Biochemist: The target is a PIN domain-containing protein from Candidatus Amesbacteria: MNLVVDASVVLAVLLGEKENSKVVLTLAKAESLLSPMIIFYEVLNGLKYGVTRKRLIKEEAGEAWEKFRELGIEMIEQEGEAEAIFELACDRNISVYDAAYIVLAKKFKCQLLSLDKRLAELV

The starting nanobody, numbered sequentially along its chain, is: QVQLVESGGGLVQVGGSLRLSCVVSGSISRIGKMGWYRQAPGKRREMVADISSYGETNYAGSVKGRFTISRDNAKKTSYLQMNNVKPEDTGVYYCRLLFLLEYWGQGTQVTVSS

Structural biologist: All structures and binding outcomes here are computed predictions, not measurements.

Biochemist: The first mutant has phenylalanine in place of the nanobody's Tyr54 and arginine in place of Leu98. What happens?

Structural biologist: Tyr54, in CDR2, hydrogen-bonds to target Arg69, while Leu98, in CDR3, rests against target Glu66 and Lys67. Predicted binding is weaker, with no reliable pose. Losing the hydroxyl or adding a charge near Lys67 could be responsible.

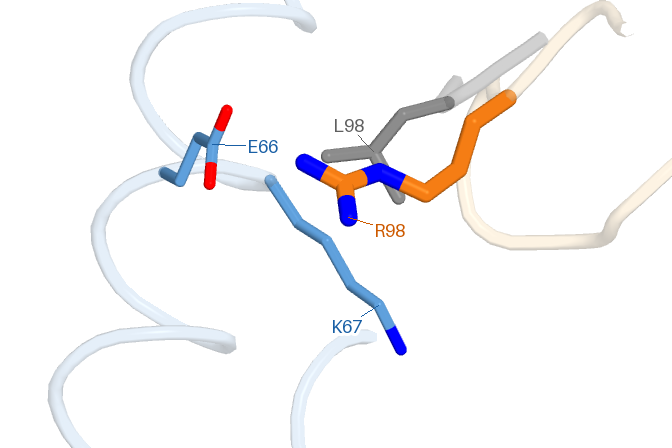
Arginine (orange) in place of Leu98 (gray), with target Glu66 and Lys67 (blue). Each close-up shows one of several predicted models, with close polar atoms joined by dashes; the description keeps to bonds found in a majority of the models.

Biochemist: And proline in place of Ile28, with glutamine in place of Tyr54?

Structural biologist: Ile28, in CDR1, only grazes target Ala28, and Tyr54 bonds to target Arg69. Predicted affinity is lower, and the pose is too uncertain to explain why.

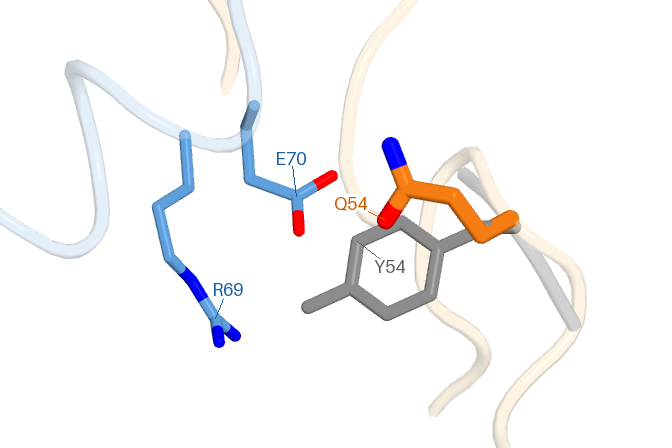
Glutamine in place of Tyr54, with target Arg69 and Glu70.

Biochemist: What about proline in place of Ser29?

Structural biologist: This CDR1 serine makes a backbone-to-backbone hydrogen bond with target Ala28 and also bonds to target Lys29's backbone. Predicted binding is much weaker. No dependable pose emerges, but proline lacks an amide hydrogen and restricts the backbone, which probably disrupts that pairing.

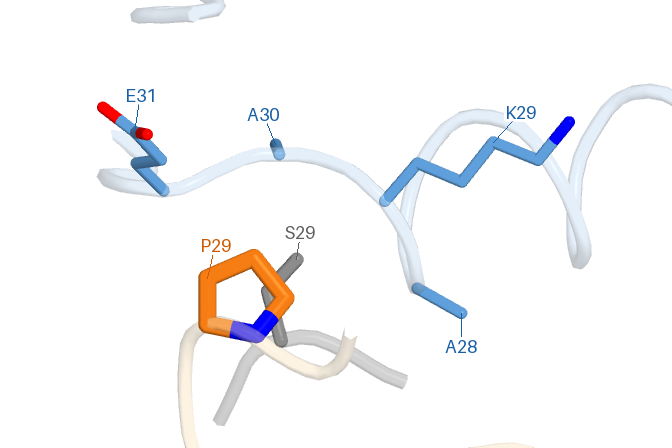
Proline in place of Ser29, with target Ala28 through Glu31.

Biochemist: Glutamate in place of Arg30, with tyrosine in place of Leu100?

Structural biologist: Arg30 touches target Glu31 and Leu33 and bonds to Leu71's backbone. Leu100, in CDR3, sits among target Val13, Leu27, Ala28 and Leu71. Predicted affinity is far lower, with no clear pose. Glutamate may repel Glu31, and tyrosine may crowd the hydrophobic patch.

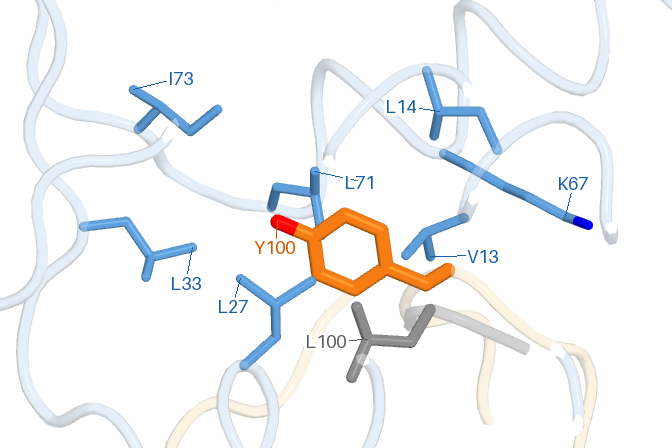
Tyrosine in place of Leu100, overlaid on the parent's pose, with target Val13, Leu27 and Leu71.

Biochemist: Isoleucine in place of Arg30, and glycine in place of Lys33?

Structural biologist: Arg30 reaches target Leu71's backbone, while Lys33, also in CDR1, forms a salt bridge with target Glu66 and a backbone hydrogen bond to Glu70. Predicted binding weakens greatly. The pose is uncertain, though neither replacement side chain can make polar contacts.

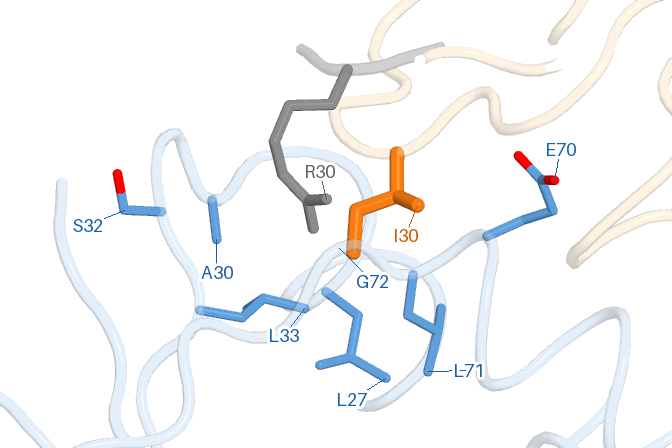
Isoleucine in place of Arg30, overlaid on the parent's pose, with target Leu27, Leu33 and Leu71.

Biochemist: How about serine in place of Lys33 and arginine in place of Ser52?

Structural biologist: Lys33 pairs with target Glu66, and Ser52, in CDR2, brushes target Glu70. Predicted affinity is much lower, without a trustworthy pose. A positive charge at 52 apparently cannot substitute for the lysine's.

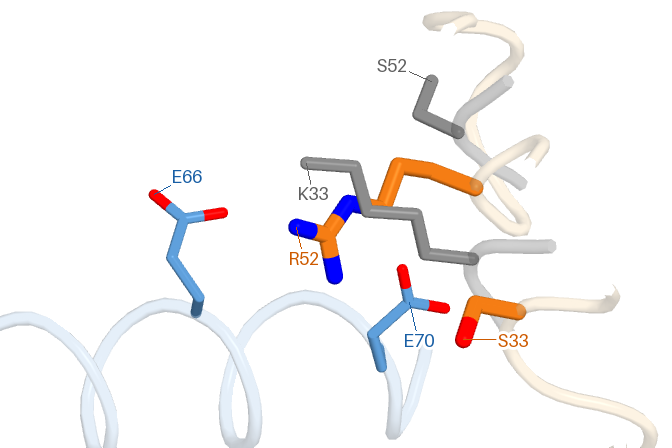
Serine in place of Lys33 and arginine in place of Ser52, with target Glu66 and Glu70.

Biochemist: Isoleucine in place of Ser53, with leucine in place of Phe99?

Structural biologist: Ser53 bonds to target Glu70 through both backbone and side chain, and Phe99 lies against target Glu70 and Leu71. Predicted binding is stronger, so this becomes the parent. Ile53 keeps the backbone bond and leans on Glu70, while Leu99 meets target Val24 and Ala28. The nanobody's Ile28 and Arg30 gain contact with Ala28, although Leu100 loses some packing. CDR1 may be seated better, but neither edit can be credited alone.

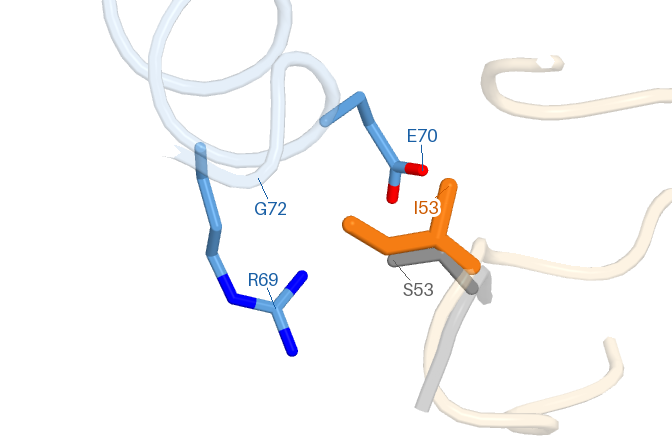
Isoleucine in place of Ser53, with target Arg69, Glu70 and Gly72.

Biochemist: What does tryptophan in place of Tyr54 do?

Structural biologist: In this parent, Tyr54 rests on target Arg69 and bonds to its backbone. Predicted affinity is about the same, so the parent stays. Tryptophan keeps the packing, but that bond disappears, as does nanobody Glu56's salt bridge to Arg69. Perhaps the larger ring compensates.

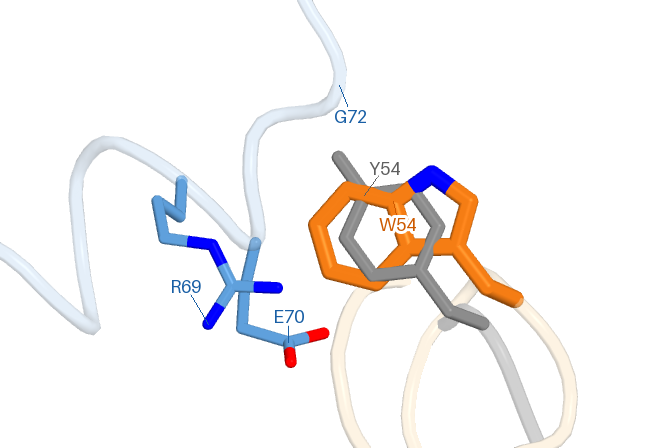
Tryptophan in place of Tyr54, with target Arg69, Glu70 and Gly72.

Biochemist: Methionine in place of Tyr54, and phenylalanine in place of Leu100?

Structural biologist: Tyr54 holds target Arg69, and Leu100 now nestles among target Val13, Leu14, Val24, Lys67 and Leu71. Predicted binding is far weaker, with no settled pose. An aromatic ring may again fit poorly at 100, though methionine could contribute.

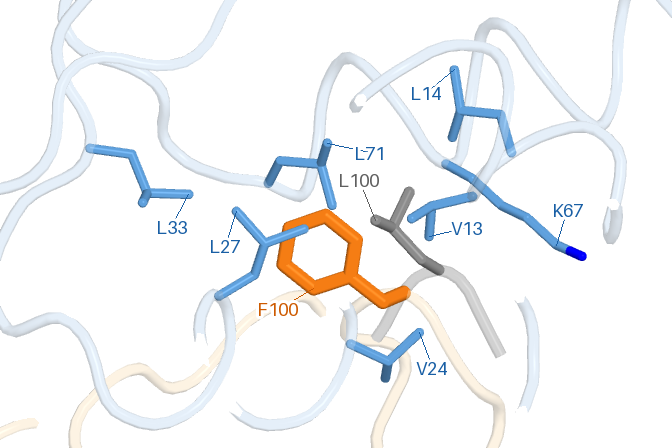
Phenylalanine in place of Leu100, with target Val13, Leu14, Val24 and Leu71.

Biochemist: Proline in place of Ser29, together with tryptophan in place of Tyr54?

Structural biologist: Ser29 bonds to the target backbone at Ala28 and Lys29, and Tyr54 at Arg69. Predicted affinity is lower. Trp54 bonds to Arg69's backbone, but Pro29 merely touches target Lys29 through Glu31, and nanobody residues 29 and 30 both lose their backbone pairing with Ala28. Since tryptophan alone is neutral, proline is the likely cause.

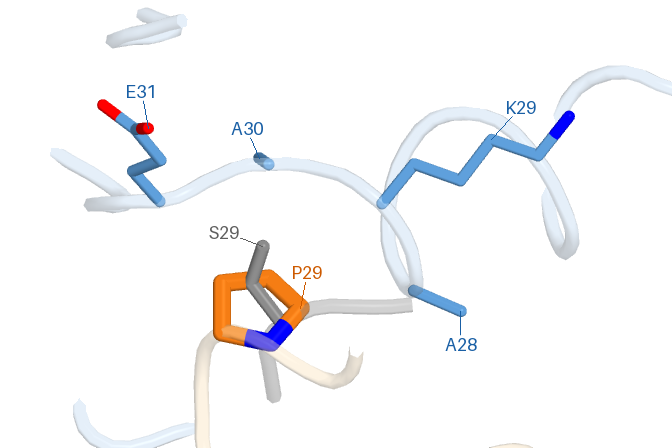
Proline in place of Ser29, with target Ala28 through Glu31.

Biochemist: And serine in place of Gly32?

Structural biologist: Gly32, in CDR1, scarcely reaches target Glu70. Predicted affinity is higher, and the edit is carried forward. Serine hardly touches Glu70 either, so direct contact doesn't explain the gain. Nanobody Arg30 picks up target Glu31, and Leu99 picks up target Glu66 and Glu70, while some other packing is lost. Serine may steady the loop.

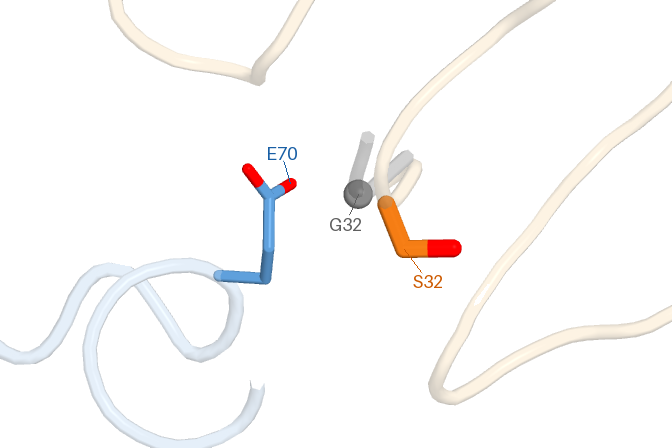
Serine in place of Gly32, with target Glu70.

Biochemist: Serine in place of Ile53, with tryptophan in place of Tyr54?

Structural biologist: Ile53 touches target Glu70 and bonds to it through its backbone, while Tyr54 engages target Arg69. Predicted binding is stronger, making this the parent. Ser53 restores the side-chain bond to Glu70, and Trp54 spreads across target Glu66, Arg69 and Glu70. CDR1 trades contacts with target Glu31 for bonds to the backbone of Leu27 and Ala30. The smaller serine may give tryptophan room, but their effects aren't separated here.

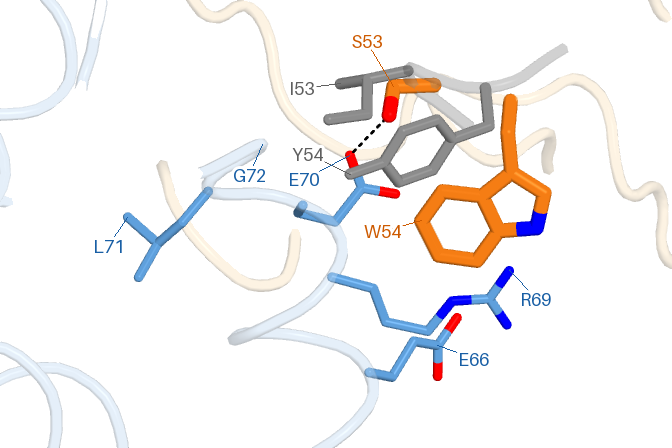
Tryptophan in place of Tyr54 and serine in place of Ile53, with target Glu66, Arg69 and Glu70.

Biochemist: Proline in place of Ser29, and valine in place of Ser52?

Structural biologist: Ser29 now bonds to the target backbone at Ala28 and Ala30, and Ser52 skims target Glu70. Predicted binding is much weaker, and the pose is unresolved. Disrupted backbone pairing is a plausible cause.

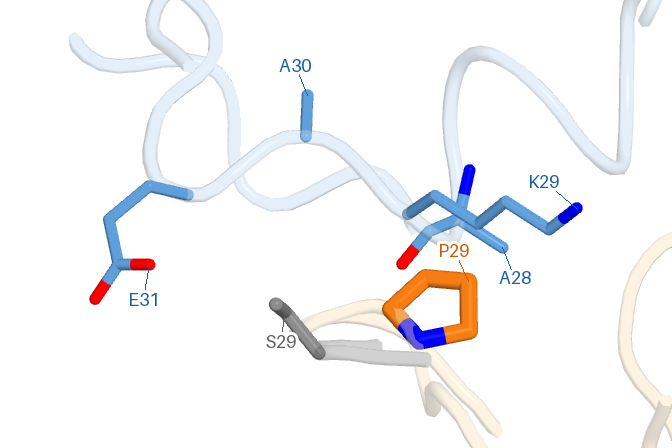
Proline in place of Ser29, overlaid on the parent's pose, with target Ala28 through Glu31.

Biochemist: And proline in place of Ser29 by itself?

Structural biologist: The serine has those same two bonds, and predicted affinity is far lower without it. No reliable pose remains, so proline alone is enough to upset this parent.

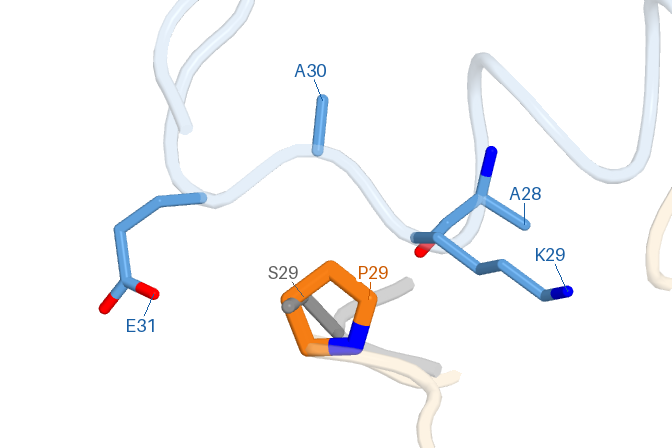
Proline in place of Ser29, superimposed on the parent's pose, with target Ala28 through Glu31.

Biochemist: Proline in place of Ser29, plus aspartate in place of Leu98?

Structural biologist: Ser29 pairs with the target backbone, whereas Leu98 has no consistent contact in this parent. Predicted binding is again far weaker, with no clear pose. Proline could account for that, leaving aspartate's effect unknown.

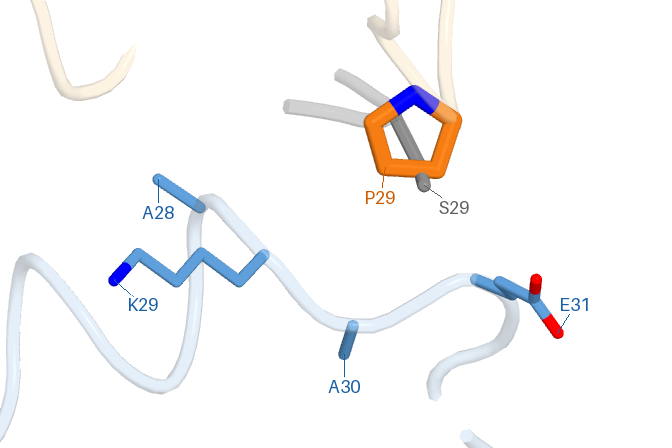
Proline in place of Ser29, with target Ala28 through Glu31.

Biochemist: What about aspartate in place of Ser52 and glutamine in place of Glu102?

Structural biologist: Ser52 grazes target Glu70. Glu102, in CDR3, touches target Glu19 and bonds through its backbone to Asn20. Predicted affinity is sharply lower. Aspartate might repel Glu70, but without a dependable pose the cause stays open.

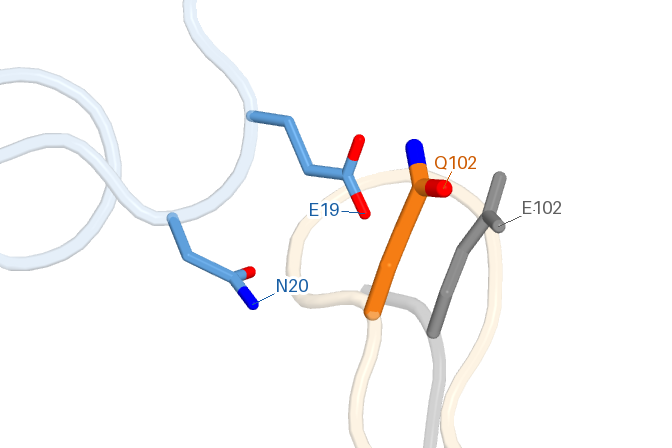
Glutamine in place of Glu102, with target Glu19 and Asn20.

Biochemist: Phenylalanine in place of Leu101, with tryptophan in place of Tyr103?

Structural biologist: These CDR3 residues rest on target Ala28 and Asn20, respectively. Predicted binding is much weaker, and no convincing pose appears. Both replacements are larger, so crowding is possible.

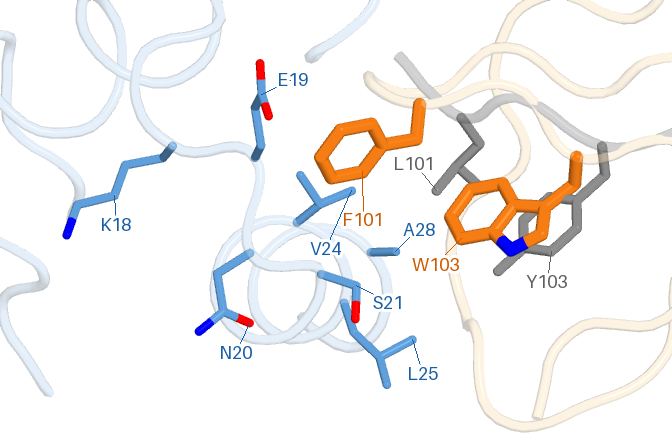
Phenylalanine in place of Leu101 and tryptophan in place of Tyr103, with target Asn20, Val24 and Ala28.

Biochemist: Which design comes out best overall?

Structural biologist: The one with serine in place of Gly32, tryptophan in place of Tyr54 and leucine in place of Phe99: QVQLVESGGGLVQVGGSLRLSCVVSGSISRISKMGWYRQAPGKRREMVADISSWGETNYAGSVKGRFTISRDNAKKTSYLQMNNVKPEDTGVYYCRLLLLLEYWGQGTQVTVSS

Its predicted binding is far stronger than the starting nanobody's, with moderate confidence in the modelled interface.

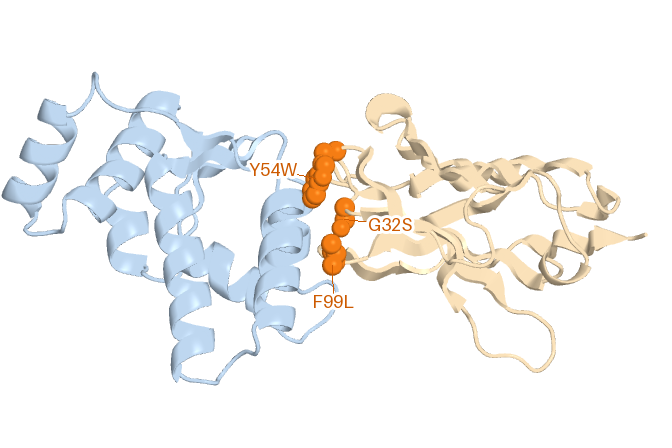
The final complex, with the target pale blue, the nanobody pale orange and the changed side chains as orange spheres.

Biochemist: So what does this target want from a binder?

Structural biologist: The predictions favor a CDR1 that grips the target's backbone: Ser29 and Arg30 pair with target Ala28, and the long arginine also reaches Leu71. Serine is preferred to glycine at nanobody position 32.

Along the target's charged helix, they favor the nanobody's positive Lys33 against Glu66, its small, polar Ser53 bonding to Glu70, and its broad Trp54 ring over Arg69.

In CDR3, leucines at 99 to 101 suit the surface formed by target Val24, Ala28, Glu66 and Leu71, while Glu102 and Tyr103 meet the target loop at Glu19 and Asn20.

The clearest thing to avoid is proline at nanobody position 29. Aromatic rings at 100, replacing Arg30 or Lys33, charge at 52 and extra bulk at 101 and 103 also look unfavorable, though that evidence comes only from paired edits.